Student: The target is a Roadblock/LAMTOR2 domain-containing protein from candidate-phyla bacteria: MIERLLQTTGYRGYGVLNEYGAYIEGSYNNDLGSSLGKSIFELKSIIEGSIGPFQITTIRGRDGAIFIACNQNKTYFVHTLRETNYGLVRKILLELVKR

The starting antibody Fv, with heavy (HC) and light (LC) chains each numbered sequentially, is: VH: EVQLQESGPSLVKPSQTLSLTCSVTGDSVTSDDYSWIRKFPGNKLEYMGYIDYEGYTYYHPSLKSRISITRDTSKNQYYLQLNSVTTEDTATYYCARGQGEYWGQGTSVTVSS VL: DIVLTQSPATLSVTPGDSVSLSCRASQSIASFLHWYQQKSHESPRLLIKYATTLESGIPSRFSGSGSGTDFTLSINSVETEDFGMYFCQQLVSLPLTFGGGTKLEIK

Tutor: Every effect comes from comparing predicted interfaces, so structures and outcomes alike are computed, not measured.

Student: Round one is HC D33Y + HC D52L + LC Y50S. HC Asp33 grazes target Gly87, HC Asp52 salt-bridges target Arg60, and LC Tyr50 rests on target Arg4. Is this a stronger binder than the start?

Tutor: No, it is predicted to be far weaker, with no reliable pose. Losing the salt bridge may contribute.

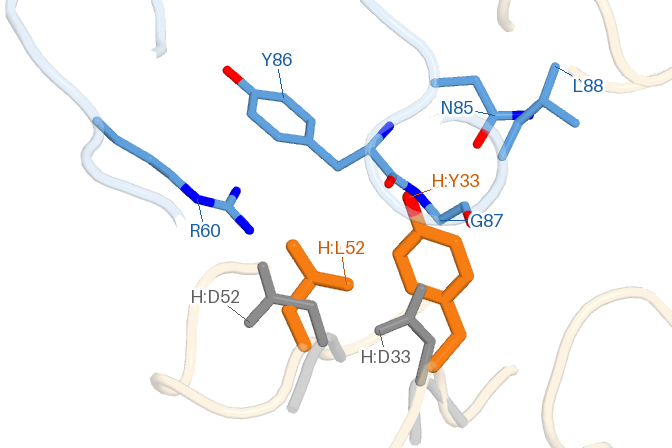
HC D33Y + HC D52L overlaid on the earlier pose near target Arg60 and Gly87, with old side chains gray, new ones orange and target residues blue. Each close-up shows one of several predicted models, with close polar atoms joined by dashes; only those that persist from model to model count as bonds in the text.

Student: Next is HC E54D + LC L91Y. HC Glu54 pairs with target Arg60, and LC Leu91's backbone hydrogen-bonds to target Asn85. Is complex formation favoured or disfavoured?

Tutor: Strongly favoured in the prediction, making this the incumbent. LC Tyr91 keeps that bond and reaches target Leu88, LC Ser93 meets target Thr9, and HC Asp54 has no stable contact. The ring's added hydrophobic packing plausibly helps, though neither mutation is tested alone.

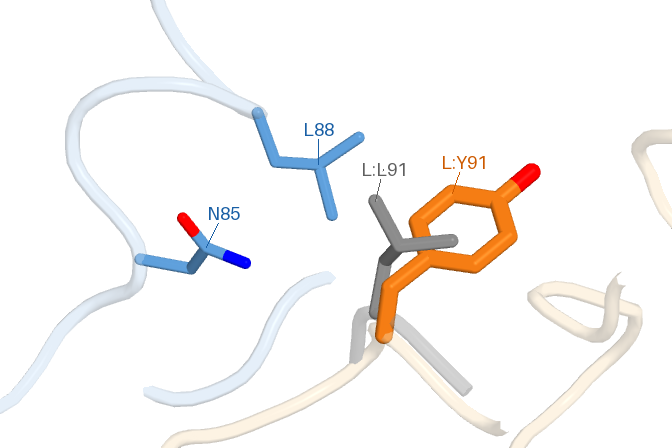
LC L91Y beside target Asn85 and Leu88.

Student: HC Asp33 skims target Gly87, while LC Tyr50 and Ser93 touch target Arg4 and Thr9. Is HC D33E + LC Y50L + LC S93Y expected to increase affinity?

Tutor: No, a large decrease is expected. Without a trustworthy pose, contacts cannot explain it.

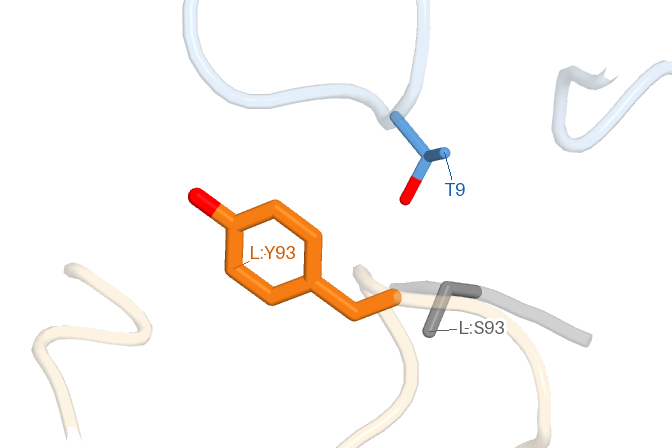
LC S93Y beside target Thr9.

Student: LC Phe32 lies against target Arg4, Gln7, Thr8, Leu88 and Ile92, with LC Tyr50 and Ser93 placed as before. How does LC F32I + LC Y50V + LC S93Y affect binding strength?

Tutor: Predicted strength falls sharply, and no convincing complex forms. Smaller branched side chains may fail to cover what the rings cover.

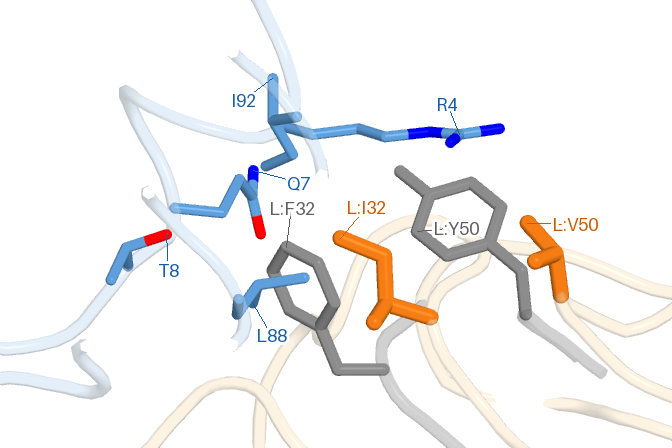
LC F32I + LC Y50V near target Arg4, Gln7, Leu88 and Ile92.

Student: HC Tyr53 hydrogen-bonds to target Thr58 and leans on target Arg90; HC Gly98 brushes target Lys91. Should HC Y53A + HC G98Q bind worse than the incumbent?

Tutor: Yes, far worse by prediction, with its placement uncertain. Removing the ring or crowding the glycine site could be responsible.

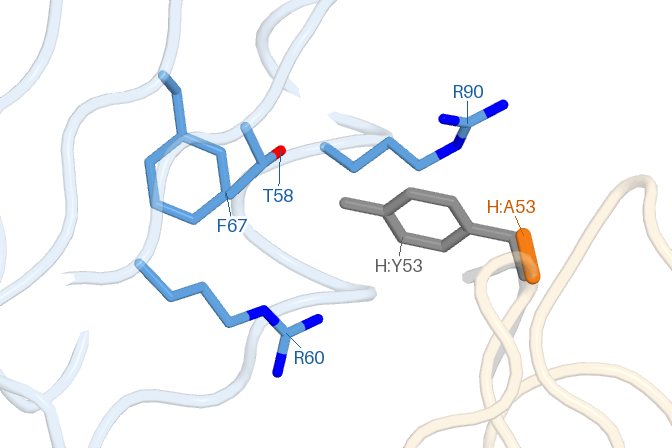
HC Y53A overlaid on the earlier pose near target Thr58 and Arg90.

Student: HC Gln99 hydrogen-bonds to target Asn85, while HC Asp33 and LC Tyr50 still adjoin target Gly87 and Arg4. What's the outcome of HC D33N + HC Q99T + LC Y50W?

Tutor: A large reduction in modelled binding, without a dependable pose. Threonine may be too short for glutamine's hydrogen bond.

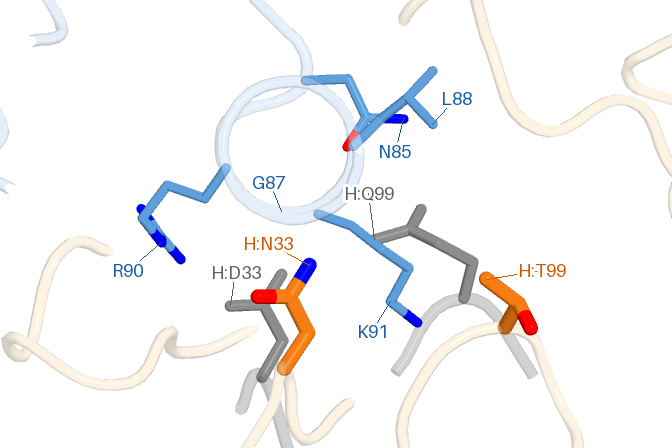
HC Q99T + HC D33N near target Asn85, Gly87 and Lys91.

Student: LC F32E + LC V92L changes that broadly packed phenylalanine and a valine whose backbone bonds to target Thr9. Is it stronger than the incumbent?

Tutor: No, it is computed to be much weaker. LC Glu32 salt-bridges target Arg4 and touches target Leu88, and LC Leu92 meets target Gln7 and Thr8, but the bonds to target Thr9 and from HC Gln99 to target Asn85 disappear. The new contacts apparently cannot repay the lost packing and bonds.

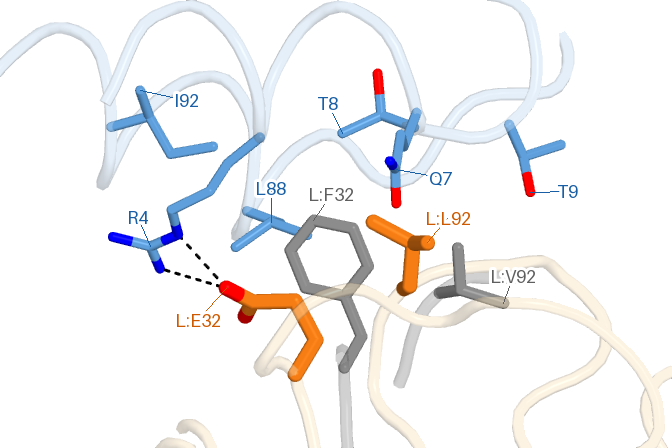
LC F32E + LC V92L near target Arg4, Gln7, Thr9 and Leu88.

Student: LC V92A + LC L96K alters the same valine and a leucine just touching target Asn85. Does it favour complex formation?

Tutor: Formation is predicted to be heavily disfavoured, leaving no credible pose. Burying lysine's charge is one possible cost.

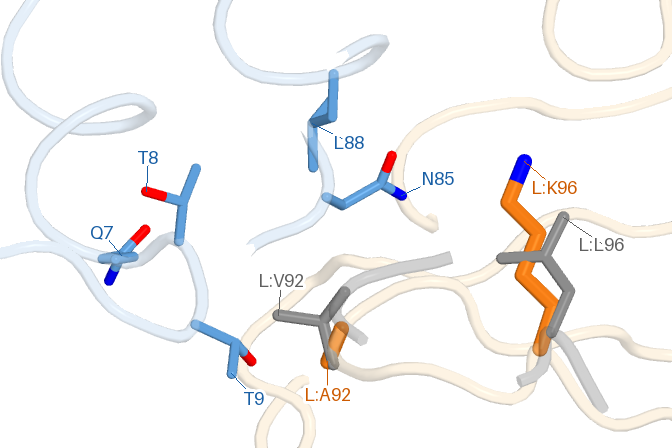
LC V92A + LC L96K overlaid on the earlier pose near target Thr9 and Asn85.

Student: HC Tyr53 contacts target Thr58 and Arg90; LC Tyr50 and Ser93 contact target Arg4 and Thr9. Should HC Y53W + LC Y50W + LC S93L increase affinity?

Tutor: Yes, an increase is expected, and this becomes the incumbent. HC Trp53 gives up the hydrogen bond but covers target Tyr86, Gly87 and Arg90. LC Trp50 spans target Met1, Arg4, Leu88 and Ile92, LC Leu93 stays against target Thr9, and HC Asp54 gains a salt bridge to target Arg60. Broader rings probably bury more surface. LC Y50W also appears in round six, so its companions seem to matter.

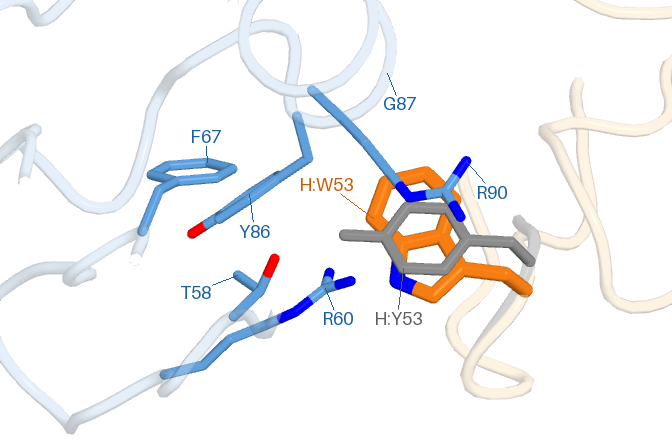
HC Y53W near target Thr58, Tyr86, Gly87 and Arg90.

Student: HC Asp32 salt-bridges target Lys91, LC Ser31 lacks a consistent partner, and LC Tyr91 holds target Asn85 and Leu88. What is the impact of HC D32E + LC S31N + LC Y91A?

Tutor: Predicted binding strength drops steeply, and the pose is unresolved. Alanine likely leaves target Leu88 less covered.

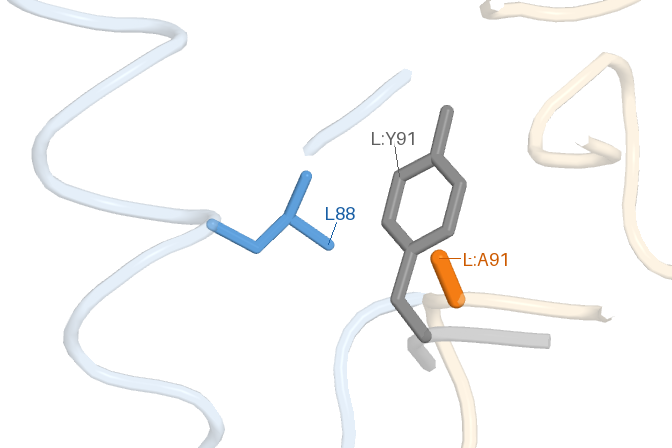
LC Y91A beside target Leu88.

Student: HC Gly100 has no lasting target contact, and LC Leu93 touches target Thr9. Should HC G100L + LC L93S bind worse?

Tutor: No, it is predicted to bind better, giving a new incumbent. HC Leu100 makes no stable contact either, and the restored serine still touches target Thr9, so these contacts leave the gain unexplained.

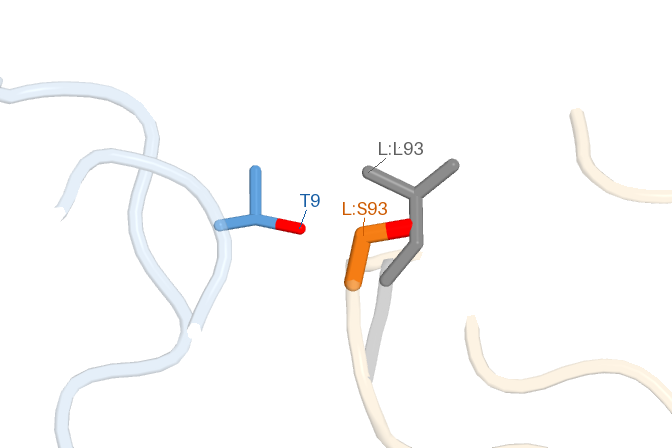
LC L93S beside target Thr9.

Student: HC Asp32 now only grazes target Arg90, and LC Tyr91 still holds target Asn85 and Leu88. What's the outcome of HC D32R + LC Y91R?

Tutor: A large computed reduction, with no settled pose. The arginines may be repelled by target Arg90 and Lys91.

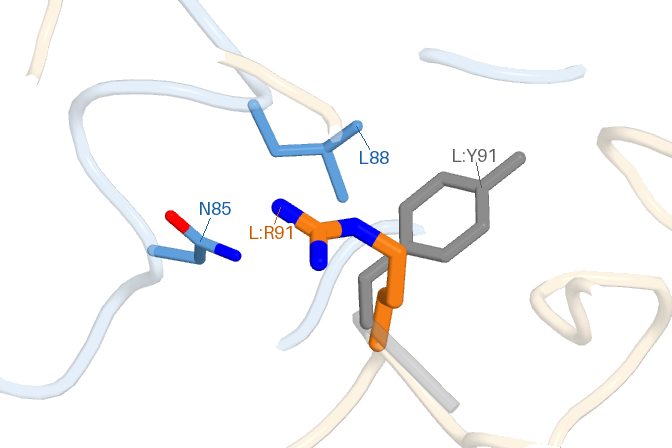
LC Y91R overlaid on the earlier pose near target Asn85 and Leu88.

Student: HC Asp52 pairs with target Arg60, LC Ala30 touches target Gln7, and LC Tyr91 sits as before. Is HC D52G + LC A30S + LC Y91L stronger?

Tutor: No, far weaker by prediction. LC Ser30 adds a hydrogen bond to target Gln7, but HC Gly52 loses the salt bridge, and LC Leu91 keeps its backbone bond while releasing target Leu88. Both introduced tryptophans also shed some packing. These losses probably outweigh the new bond.

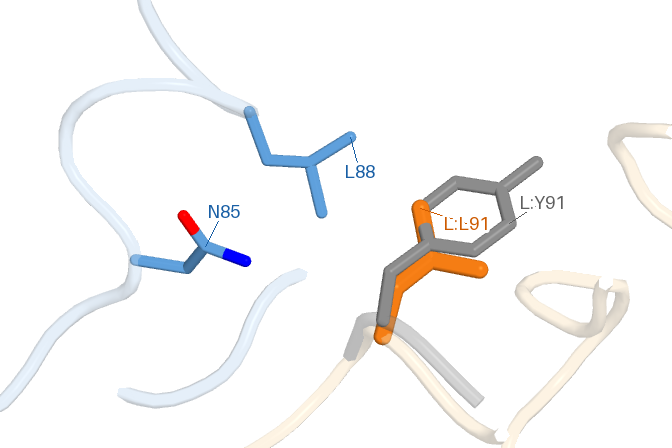
LC Y91L beside target Asn85 and Leu88.

Student: HC Gln99 bonds to target Asn85 and rests on target Leu88; LC Leu94 also touches target Asn85. Does HC Q99S + LC L94F favour complex formation?

Tutor: It is strongly disfavoured in the prediction. LC Phe94 still meets target Asn85, but HC Ser99 merely skims target Leu88 and Lys91. Like threonine, serine seems too short for the bond.

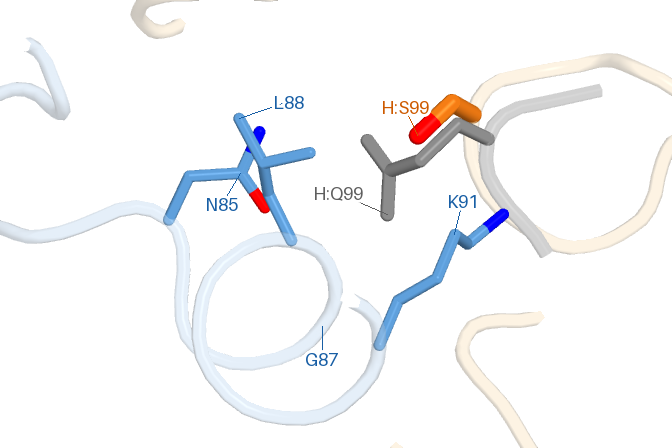
HC Q99S near target Asn85, Leu88 and Lys91.

Student: HC Tyr56 lies against target Arg60, and LC Thr53 brushes target Arg4. Should HC Y56R + LC T53G increase affinity?

Tutor: No, a large decrease is expected. The binder shifts, neither new residue holds a contact, and LC Trp50 leaves target Leu88. Repulsion between HC Arg56 and target Arg60 is a plausible cause.

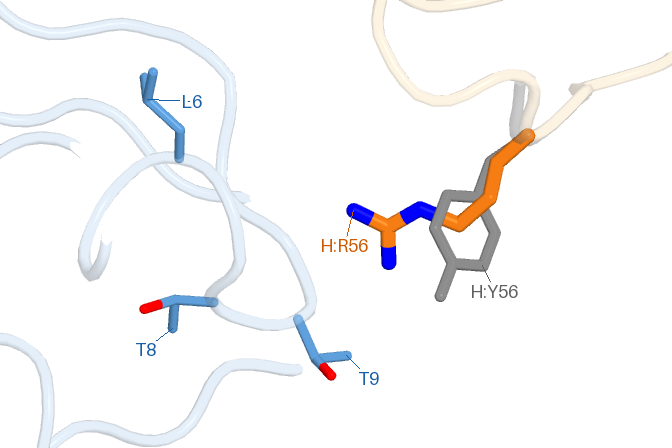
HC Y56R, with the old binder overlaid on the new pose, near target Leu6, Thr8 and Thr9.

Student: Which design is best overall?

Tutor: Round eleven's, predicted to bind far better than the start. It carries HC Y53W + HC E54D + HC G100L + LC Y50W + LC L91Y: VH: EVQLQESGPSLVKPSQTLSLTCSVTGDSVTSDDYSWIRKFPGNKLEYMGYIDWDGYTYYHPSLKSRISITRDTSKNQYYLQLNSVTTEDTATYYCARGQLEYWGQGTSVTVSS VL: DIVLTQSPATLSVTPGDSVSLSCRASQSIASFLHWYQQKSHESPRLLIKWATTLESGIPSRFSGSGSGTDFTLSINSVETEDFGMYFCQQYVSLPLTFGGGTKLEIK

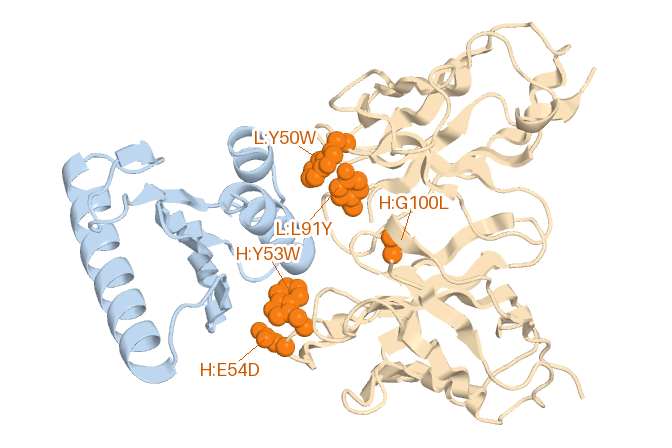
The final complex, with the target pale blue, the binder pale orange and side chains differing from the start as orange spheres.

Student: What does this target want from a binder?

Tutor: The predictions favour aromatic rings: LC Phe32, Trp50 and Tyr91 around target Leu88, and HC Trp53 over target Tyr86, Gly87 and Arg90. They favour acidic HC Asp52 and Asp54, with HC Tyr56, at target Arg60. They also favour HC Gln99's long polar reach to target Asn85, and backbone bonds from LC Tyr91 and Val92 to target Asn85 and Thr9. Although mutations always come in groups, the predictions argue against shrinking those rings, shortening HC Gln99, removing HC Asp52's charge or adding positive charge against this basic surface.